# Reading a Nanobody Interface on a Rieske-Type Protein

The most distinctive residue at this site is a histidine in a CPLH motif, of the kind that helps hold the iron-sulfur cluster in Rieske-type proteins. It belongs to the target, a (2Fe-2S)-binding protein from Chitinophagia. The binder is a nanobody, a single antibody domain that reaches its target mainly through three loops, CDR1 to CDR3. Structures and binding changes alike were computed by a model; nothing here was measured in a laboratory.

Target sequence: MTGIPMQWIKVAENSDALLFNAEQIAVVTVAGQSYCIGRYKEQLFGFAYRCPHAAVPLSDGYIDTHGNVVCPLHFYKFSIVSGRNVSGEGYFLKTWPVECRPDGIYLGLLFTPGPGEDPACG

Starting nanobody sequence: QVQLVEYGGGSVQAGGYLRLSCVASGSLFSRLSMGWYRQAPGKERELVASITTRVYTDYADSVKGRFTISRDNAKNTVYLQMNSLKPEDTAVYYCAALLISPSGEEYWGQGTQVTVSS

Residues are numbered sequentially along each chain, so the nanobody numbers do not follow an antibody scheme.

The histidine is H74. In the starting model, D58 of the binder's CDR2 hydrogen-bonded to it and packed against it and its neighbor L73. Elsewhere in CDR2, T52 lay against target P72 and L73, Y56 covered target V56 and P57, and R54 formed a salt bridge with D60, a helical residue. From CDR1, R31 paired with E23, while S33 hydrogen-bonded to the backbone of P72. CDR3 supplied the greasy contacts: L98 against Y62 and F75, and I100 against E23, G61, Y62 and P72.

The site is therefore mixed, with acidic residues (E23, D60) beside nonpolar and aromatic ones (P72, L73, Y62, F75). Each variant below changed one residue of the current best design, called the parent. For each, try to predict the result from the mutation alone before reading on.

## 1. Y56L

The first variant carried Y56L in CDR2, and computed binding went down sharply, so the starting design remained the parent. Y56 had rested on target V56 and P57, both in a loop. With leucine there, the model did not settle on a placement it could trust, so the new contacts cannot be read. Leucine is nonpolar but lacks an aromatic ring, and losing that broad surface may have been the cost.

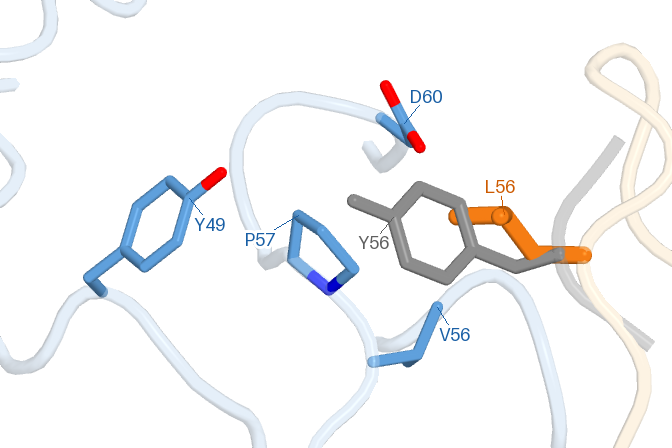
Close-up of Y56L, with the old side chain in gray, the new one in orange, and target residues Y49, V56, P57 and D60 in blue. Each close-up shows one of several predicted models, with close polar atoms joined by dashes; the discussion ignores those that don't recur across predictions.

## 2. R54K

With R54K, also in CDR2, computed binding went up, and the variant became the new parent. R54 had packed against target D60 and formed a salt bridge with it. K54 did both as well. Either side chain brings the positive charge that an aspartate favors, but the listed contacts do not show why lysine came out ahead.

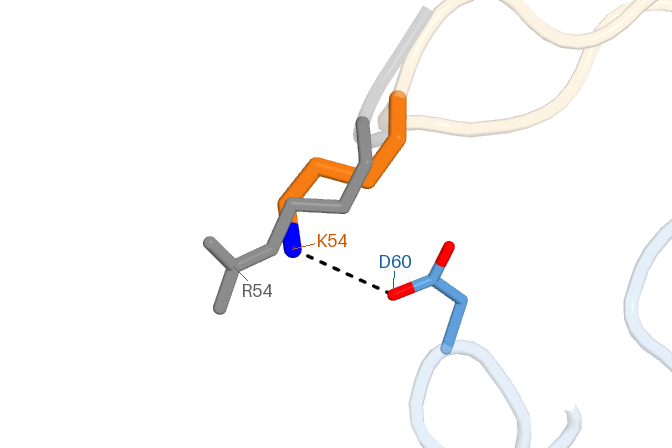
Close-up of R54K beside target residue D60.

## 3. L98N

L98N in CDR3 was tried next; computed binding rose again, and this variant took over as the parent. The contacts would not have suggested it. L98 had packed against target Y62 and F75, whereas N98 kept only F75. In CDR2, S50 also lost a hydrogen bond to the backbone of L73. The gain came despite a thinner set of contacts, and they leave it unexplained.

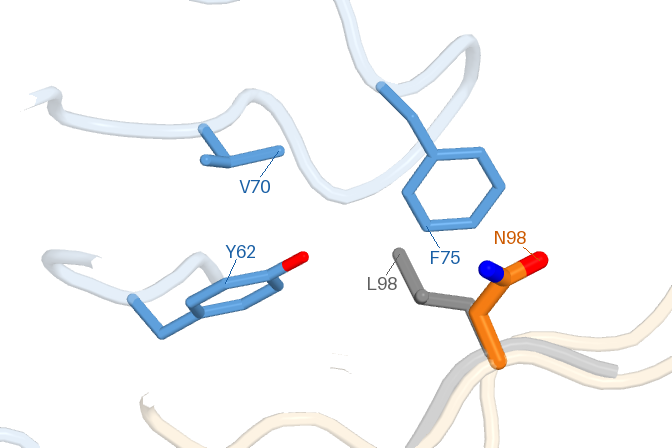
Close-up of L98N, with target residues Y62, V70 and F75.

## 4. S101F

For S101F, in CDR3, computed binding fell a long way, and the parent stayed as it was. S101 had only grazed target E23 and Y62. The model gave no dependable placement for the phenylalanine variant, so its contacts offer no guidance. Phenylalanine is far larger than serine, and a likely reading is that this spot had little room for the extra bulk.

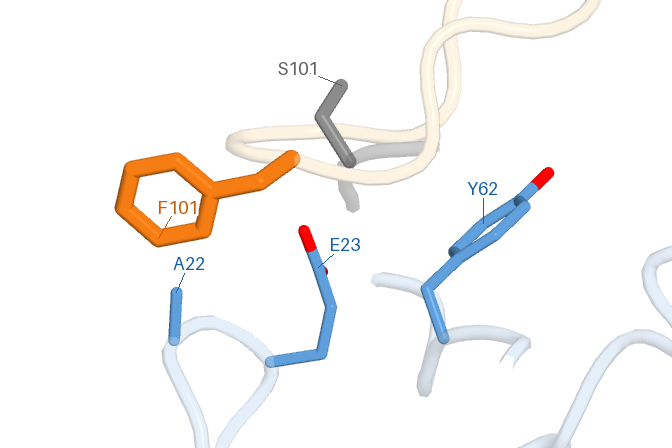
Close-up of S101F, with target residues A22, E23 and Y62.

## 5. I100R

The mutation I100R placed a charged side chain in CDR3, and computed binding dropped steeply; the parent was retained. I100 had packed against E23, G61, Y62 and P72. R100 gave up P72 but added contact with D60, a salt bridge with E23, and hydrogen bonds to the backbone of S59, D60 and G61. S50 also regained its hydrogen bond to the backbone of L73. On paper this looks richer. Perhaps the new polar contacts did not repay the cost of putting a charge where a nonpolar side chain had been.

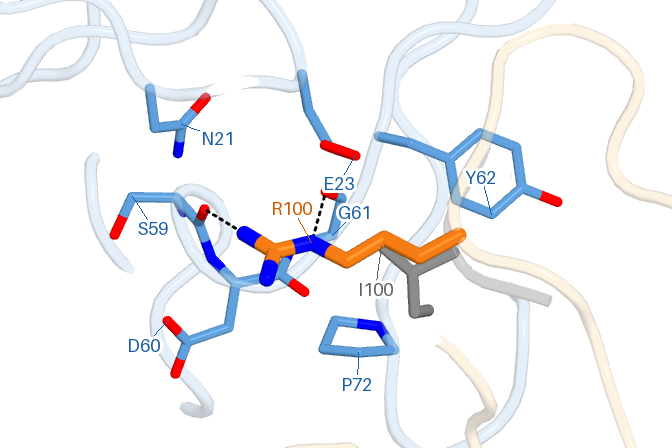
Close-up of I100R in the parent carrying S50, with target residues N21, E23, S59, D60, G61, Y62 and P72.

## 6. K54N

K54N returned to the CDR2 position facing D60. Computed binding went down, and K54 stayed in the parent. The lysine had packed against D60 and formed a salt bridge with it; N54 still touched D60 and hydrogen-bonded to it, but asparagine carries no charge. The loss of that charge pairing probably accounts for at least part of the decline.

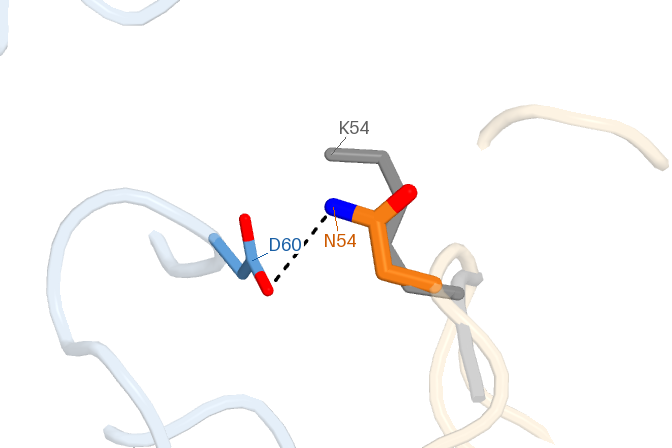
Close-up of K54N beside target residue D60.

## 7. T52D

In this variant T52D put a negative charge in the middle of CDR2. Computed binding decreased, and the mutation was not kept. T52 had packed against P72 and L73, while D52 held on to P72 alone. It also sat close to D60, which is negative too. Nearby Y56 gained a hydrogen bond to target R50, but that did not rescue the variant. Repulsion between like charges is a reasonable explanation.

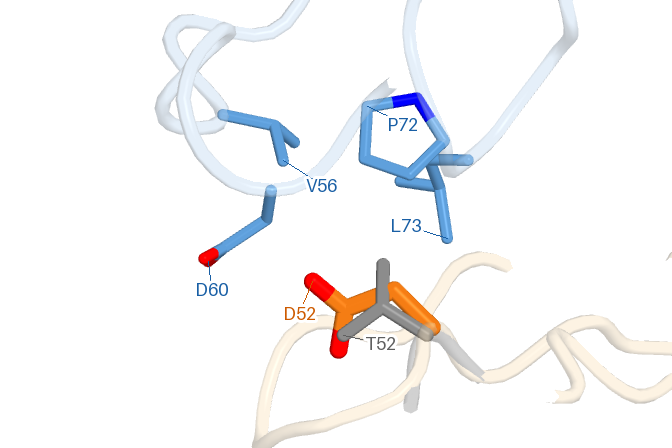
Close-up of T52D, with target residues V56, D60, P72 and L73.

## 8. S50M

S50M, at the start of CDR2, left computed binding about level, and the parent was not replaced. S50 had made only slight contact with target L73 and H74. M50 packed against L73 and F75, a clear increase in nonpolar contact. That increase brought no predicted benefit, a useful reminder that more contact need not mean tighter computed binding. The contacts do not show what offset it.

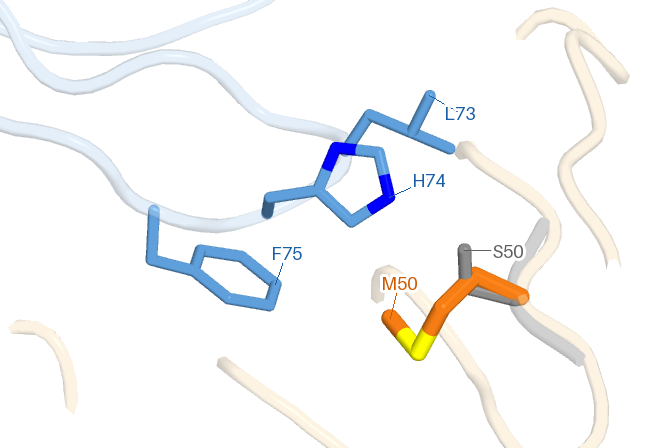
Close-up of S50M, with target residues L73, H74 and F75.

## 9. S101M

S101M tested a long, flexible side chain in CDR3, and computed binding went down by a large margin. The parent kept its serine. M101 touched E23 and Y62 as lightly as S101 had, so the extra length earned no firmer contact of its own. Meanwhile its neighbor I100 lost its packing against E23. The larger side chain may have disturbed a good contact next door.

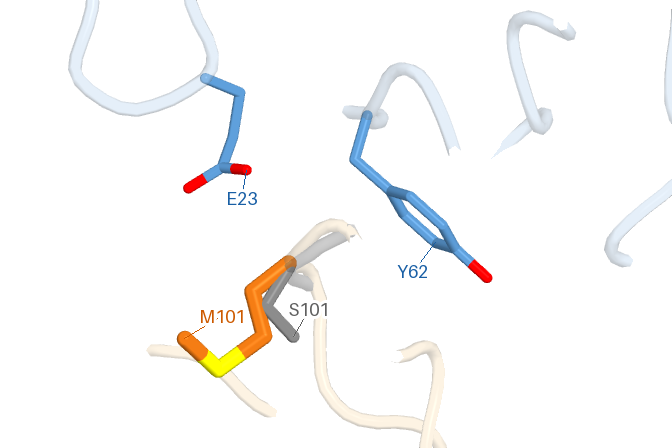
Close-up of S101M in the parent carrying S50, with target residues E23 and Y62.

## 10. G104E

G104E replaced the smallest residue in CDR3 with a long, acidic one; computed binding fell heavily, and G104 was kept. The glycine had made only faint contact with target Y62. No reliable placement emerged for the glutamate variant, so the result cannot be traced to particular contacts. Both the added size and the negative charge are possible causes, and this single test cannot separate them.

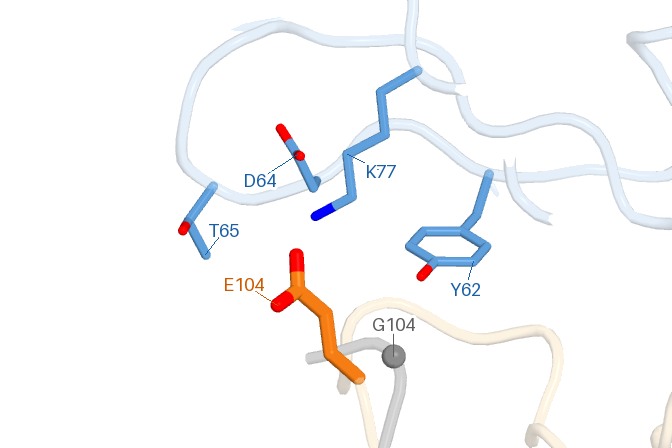
Close-up of G104E, with target residues Y62, D64, T65 and K77.

## 11. S50P

The variant S50P raised computed binding by a wide margin, and it became the parent. S50 had lightly touched L73 and H74; P50 packed properly against L73. D58, also in CDR2, lost its own packing against L73, so the tally of contacts hardly changed. A compact, nonpolar side chain seems to suit the space beside this leucine, though such a small shift in contacts does not fully explain so large a gain.

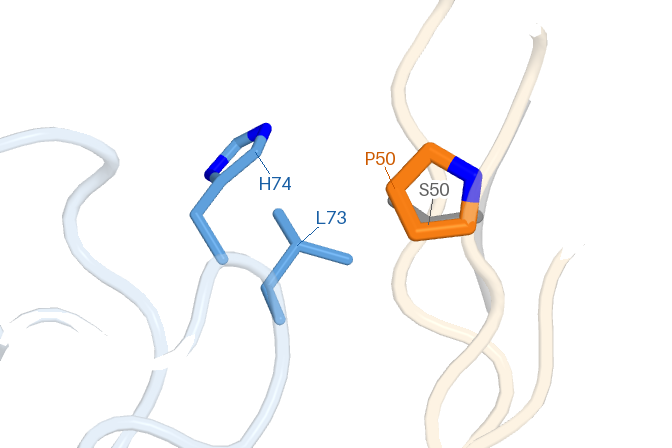
Close-up of S50P, with target residues L73 and H74.

## 12. P50K

P50K kept the focus on the same CDR2 position. Computed binding dropped severely, and P50 stayed. The lysine still packed against L73 and added a hydrogen bond to that residue's backbone, while D58 recovered its packing against L73. Despite those additions, the variant was much poorer by prediction. A long, charged side chain was probably a bad match for a spot beside a nonpolar leucine.

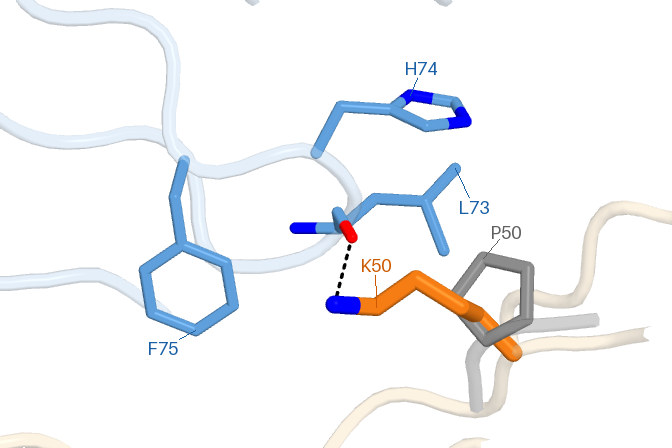
Close-up of P50K, with target residues L73, H74 and F75.

## 13. I100R

I100R was tested again, now in the parent carrying P50, and computed binding once more went down greatly. Isoleucine was retained. In this parent I100 packed against E23, G61 and Y62. R100 touched E23, D60 and Y62 and hydrogen-bonded to the backbone of S59, D60 and G61, but this time made no salt bridge with E23. The same inference holds: a nonpolar side chain appears to fit here better than a charged one.

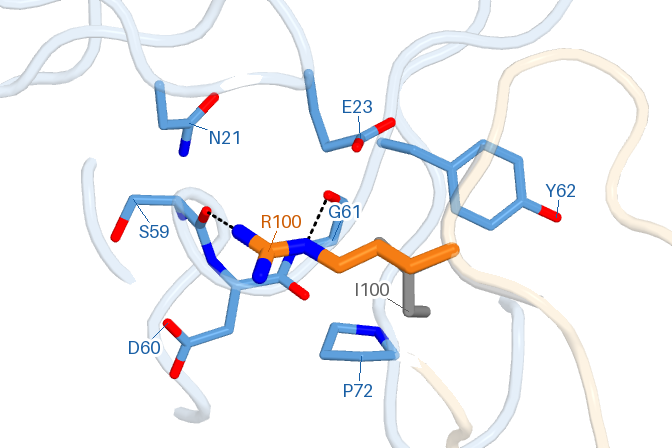
Close-up of I100R in the parent carrying P50, with target residues N21, E23, S59, D60, G61, Y62 and P72.

## 14. T52S

T52S made a modest trim in CDR2, and computed binding stayed about where it was; the parent was unchanged. T52 had packed against P72 and L73, and S52 kept only P72. Y56, however, picked up packing against L73, which may have made up for the loss. Serine and threonine are both small and polar, so a near-even result is easy to accept.

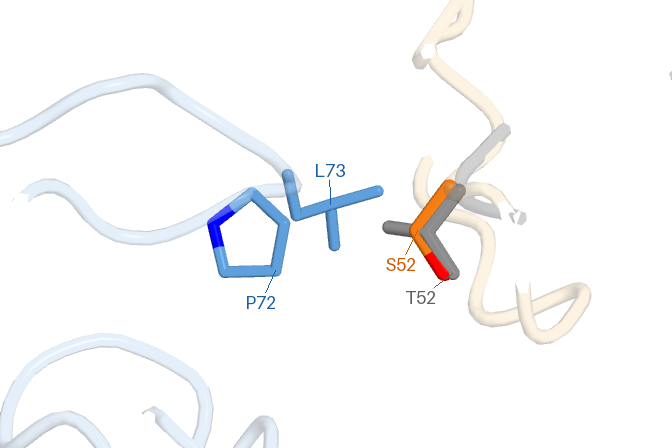
Close-up of T52S, with target residues P72 and L73.

## 15. Y56K

With Y56K, computed binding went down, so the tyrosine was kept. Y56 had covered target V56 and P57, but K56 reached only V56. Lysine is long enough to extend across a surface, yet it has no aromatic ring and brings a positive charge to a largely nonpolar contact. That mismatch probably contributed to the loss.

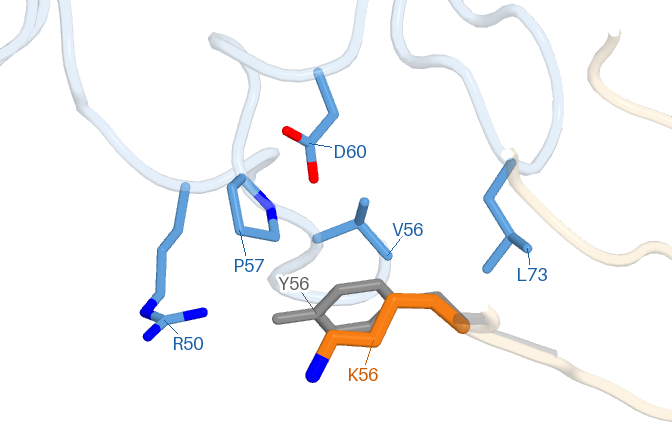
Close-up of Y56K, with target residues R50, V56, P57, D60 and L73.

## 16. T52Q

T52Q lengthened the CDR2 side chain while keeping it polar and uncharged. Computed binding plunged, and T52 remained. The threonine had sat against P72 and L73, but the model found no trustworthy arrangement for the glutamine variant. Since the polarity was broadly preserved, the added size is the likelier problem, though without a reliable structure this stays tentative.

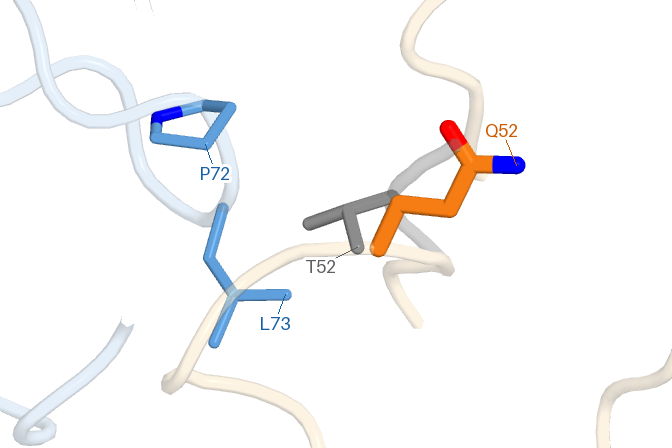
Close-up of T52Q, the variant laid onto the earlier design's pose, with target residues P72 and L73.

## 17. P50W

P50W brought a large aromatic side chain to CDR2, and computed binding went down markedly; the parent held. P50 had packed against L73. W50 packed against both L73 and F75 and hydrogen-bonded to the backbone of P72, and D58 regained L73. In exchange, S33 in CDR1 lost its packing against F75. The tryptophan was probably too bulky for the spot, displacing a neighbor's contact as it made its own.

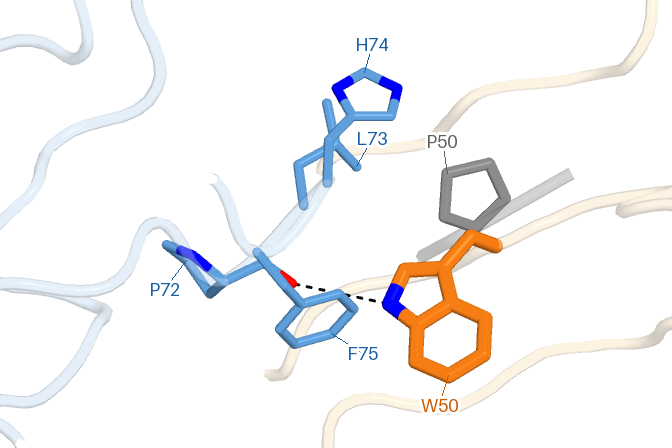
Close-up of P50W, with target residues P72, L73, H74 and F75.

## 18. S101M

S101M came back in the parent carrying P50. Computed binding decreased again, though less steeply than in the earlier parent, and S101 was kept. The contacts changed just as before: M101 only brushed E23 and Y62, and I100 lost its packing against E23. The repeat supports the view that a larger side chain here costs more than it returns.

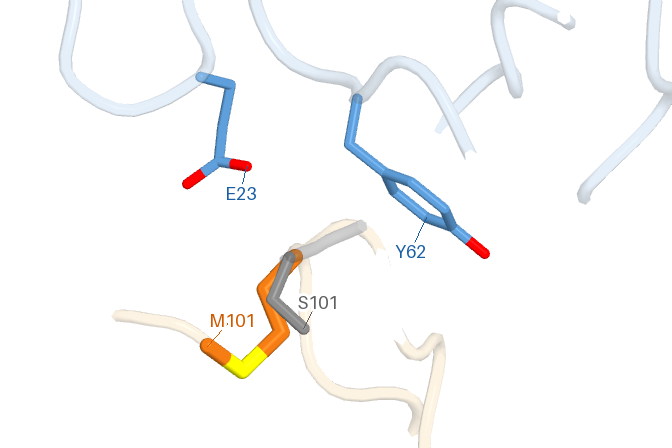
Close-up of S101M in the parent carrying P50, with target residues E23 and Y62.

## 19. Y56V

Y56V shrank the CDR2 tyrosine to a small nonpolar residue. Computed binding declined, and the parent was left alone. Y56 had packed against target V56 and P57; the binder's new valine made only slight contact with target V56 and L73. Valine is probably too small to cover the surface that the tyrosine ring had covered.

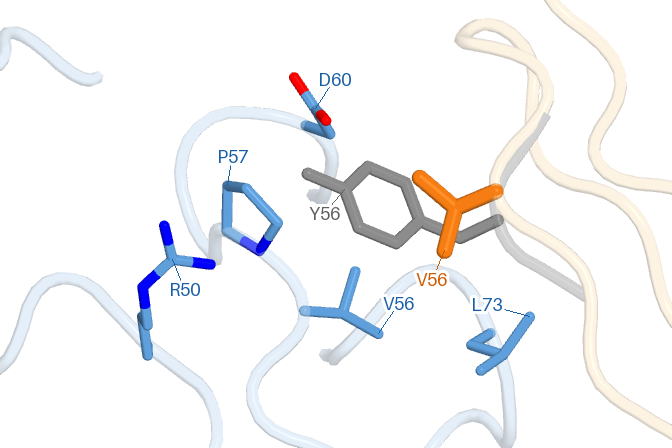
Close-up of Y56V, with target residues R50, V56, P57, D60 and L73.

## The best design

The overall best was the parent carrying S50P, R54K and L98N, with computed binding far above that of the starting nanobody.

Best nanobody sequence: QVQLVEYGGGSVQAGGYLRLSCVASGSLFSRLSMGWYRQAPGKERELVAPITTKVYTDYADSVKGRFTISRDNAKNTVYLQMNSLKPEDTAVYYCAANLISPSGEEYWGQGTQVTVSS

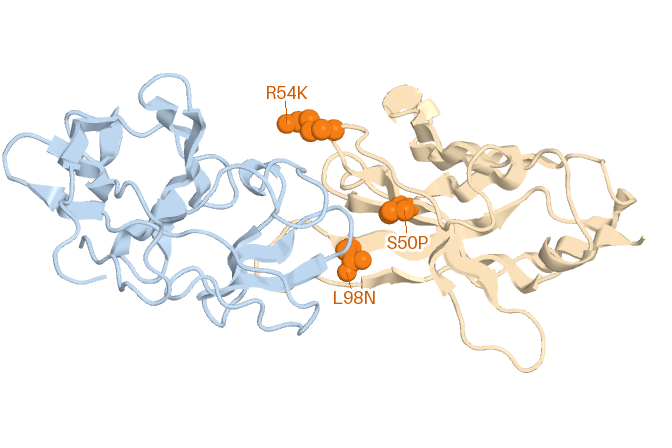
The whole final complex, with the target in pale blue, the binder in pale orange, and the side chains that differ from the start as orange spheres.

## What this target wants from a binder

The predictions favor a binder that matches the site's mixed character, with charge where the target is acidic and compact or aromatic side chains where it is not.

Position 54 should be positively charged to face D60. Lysine was preferred to arginine, for reasons the contacts do not reveal, and neutral asparagine did worse. Position 56 should be tyrosine, resting on target V56 and P57: leucine, valine and lysine all lowered computed binding, and none has an aromatic ring.

Position 50, beside L73, favors a side chain that is both compact and nonpolar. Proline was much better than serine, methionine was no better than serine, and lysine and tryptophan were much worse than proline. Proline was tested only with K54 and N98 already present, so its benefit in the original design is unknown. Position 52, against P72 and L73, should stay small and uncharged: threonine and serine were equivalent, while aspartate and glutamine lost ground.

In CDR3, position 100 favors isoleucine over arginine, a result seen in two parents. Position 101 should stay small, since phenylalanine and methionine both hurt. Glycine is the safer choice at 104, and asparagine at 98, but each rests on a single comparison, and the preference for N98 remains unexplained.

R31, S33 and D58 contact E23, the P72 backbone and F75, and H74 in the final model. They were never varied, so keeping them is prudent rather than proven.

The wider lesson is to avoid judging a mutation by its number of contacts. Arginine at 100 and tryptophan at 50 both gained hydrogen bonds and still fell far behind by prediction. What to avoid here is negative charge near D60, bulk at positions 50, 52 and 101, and charge in place of I100.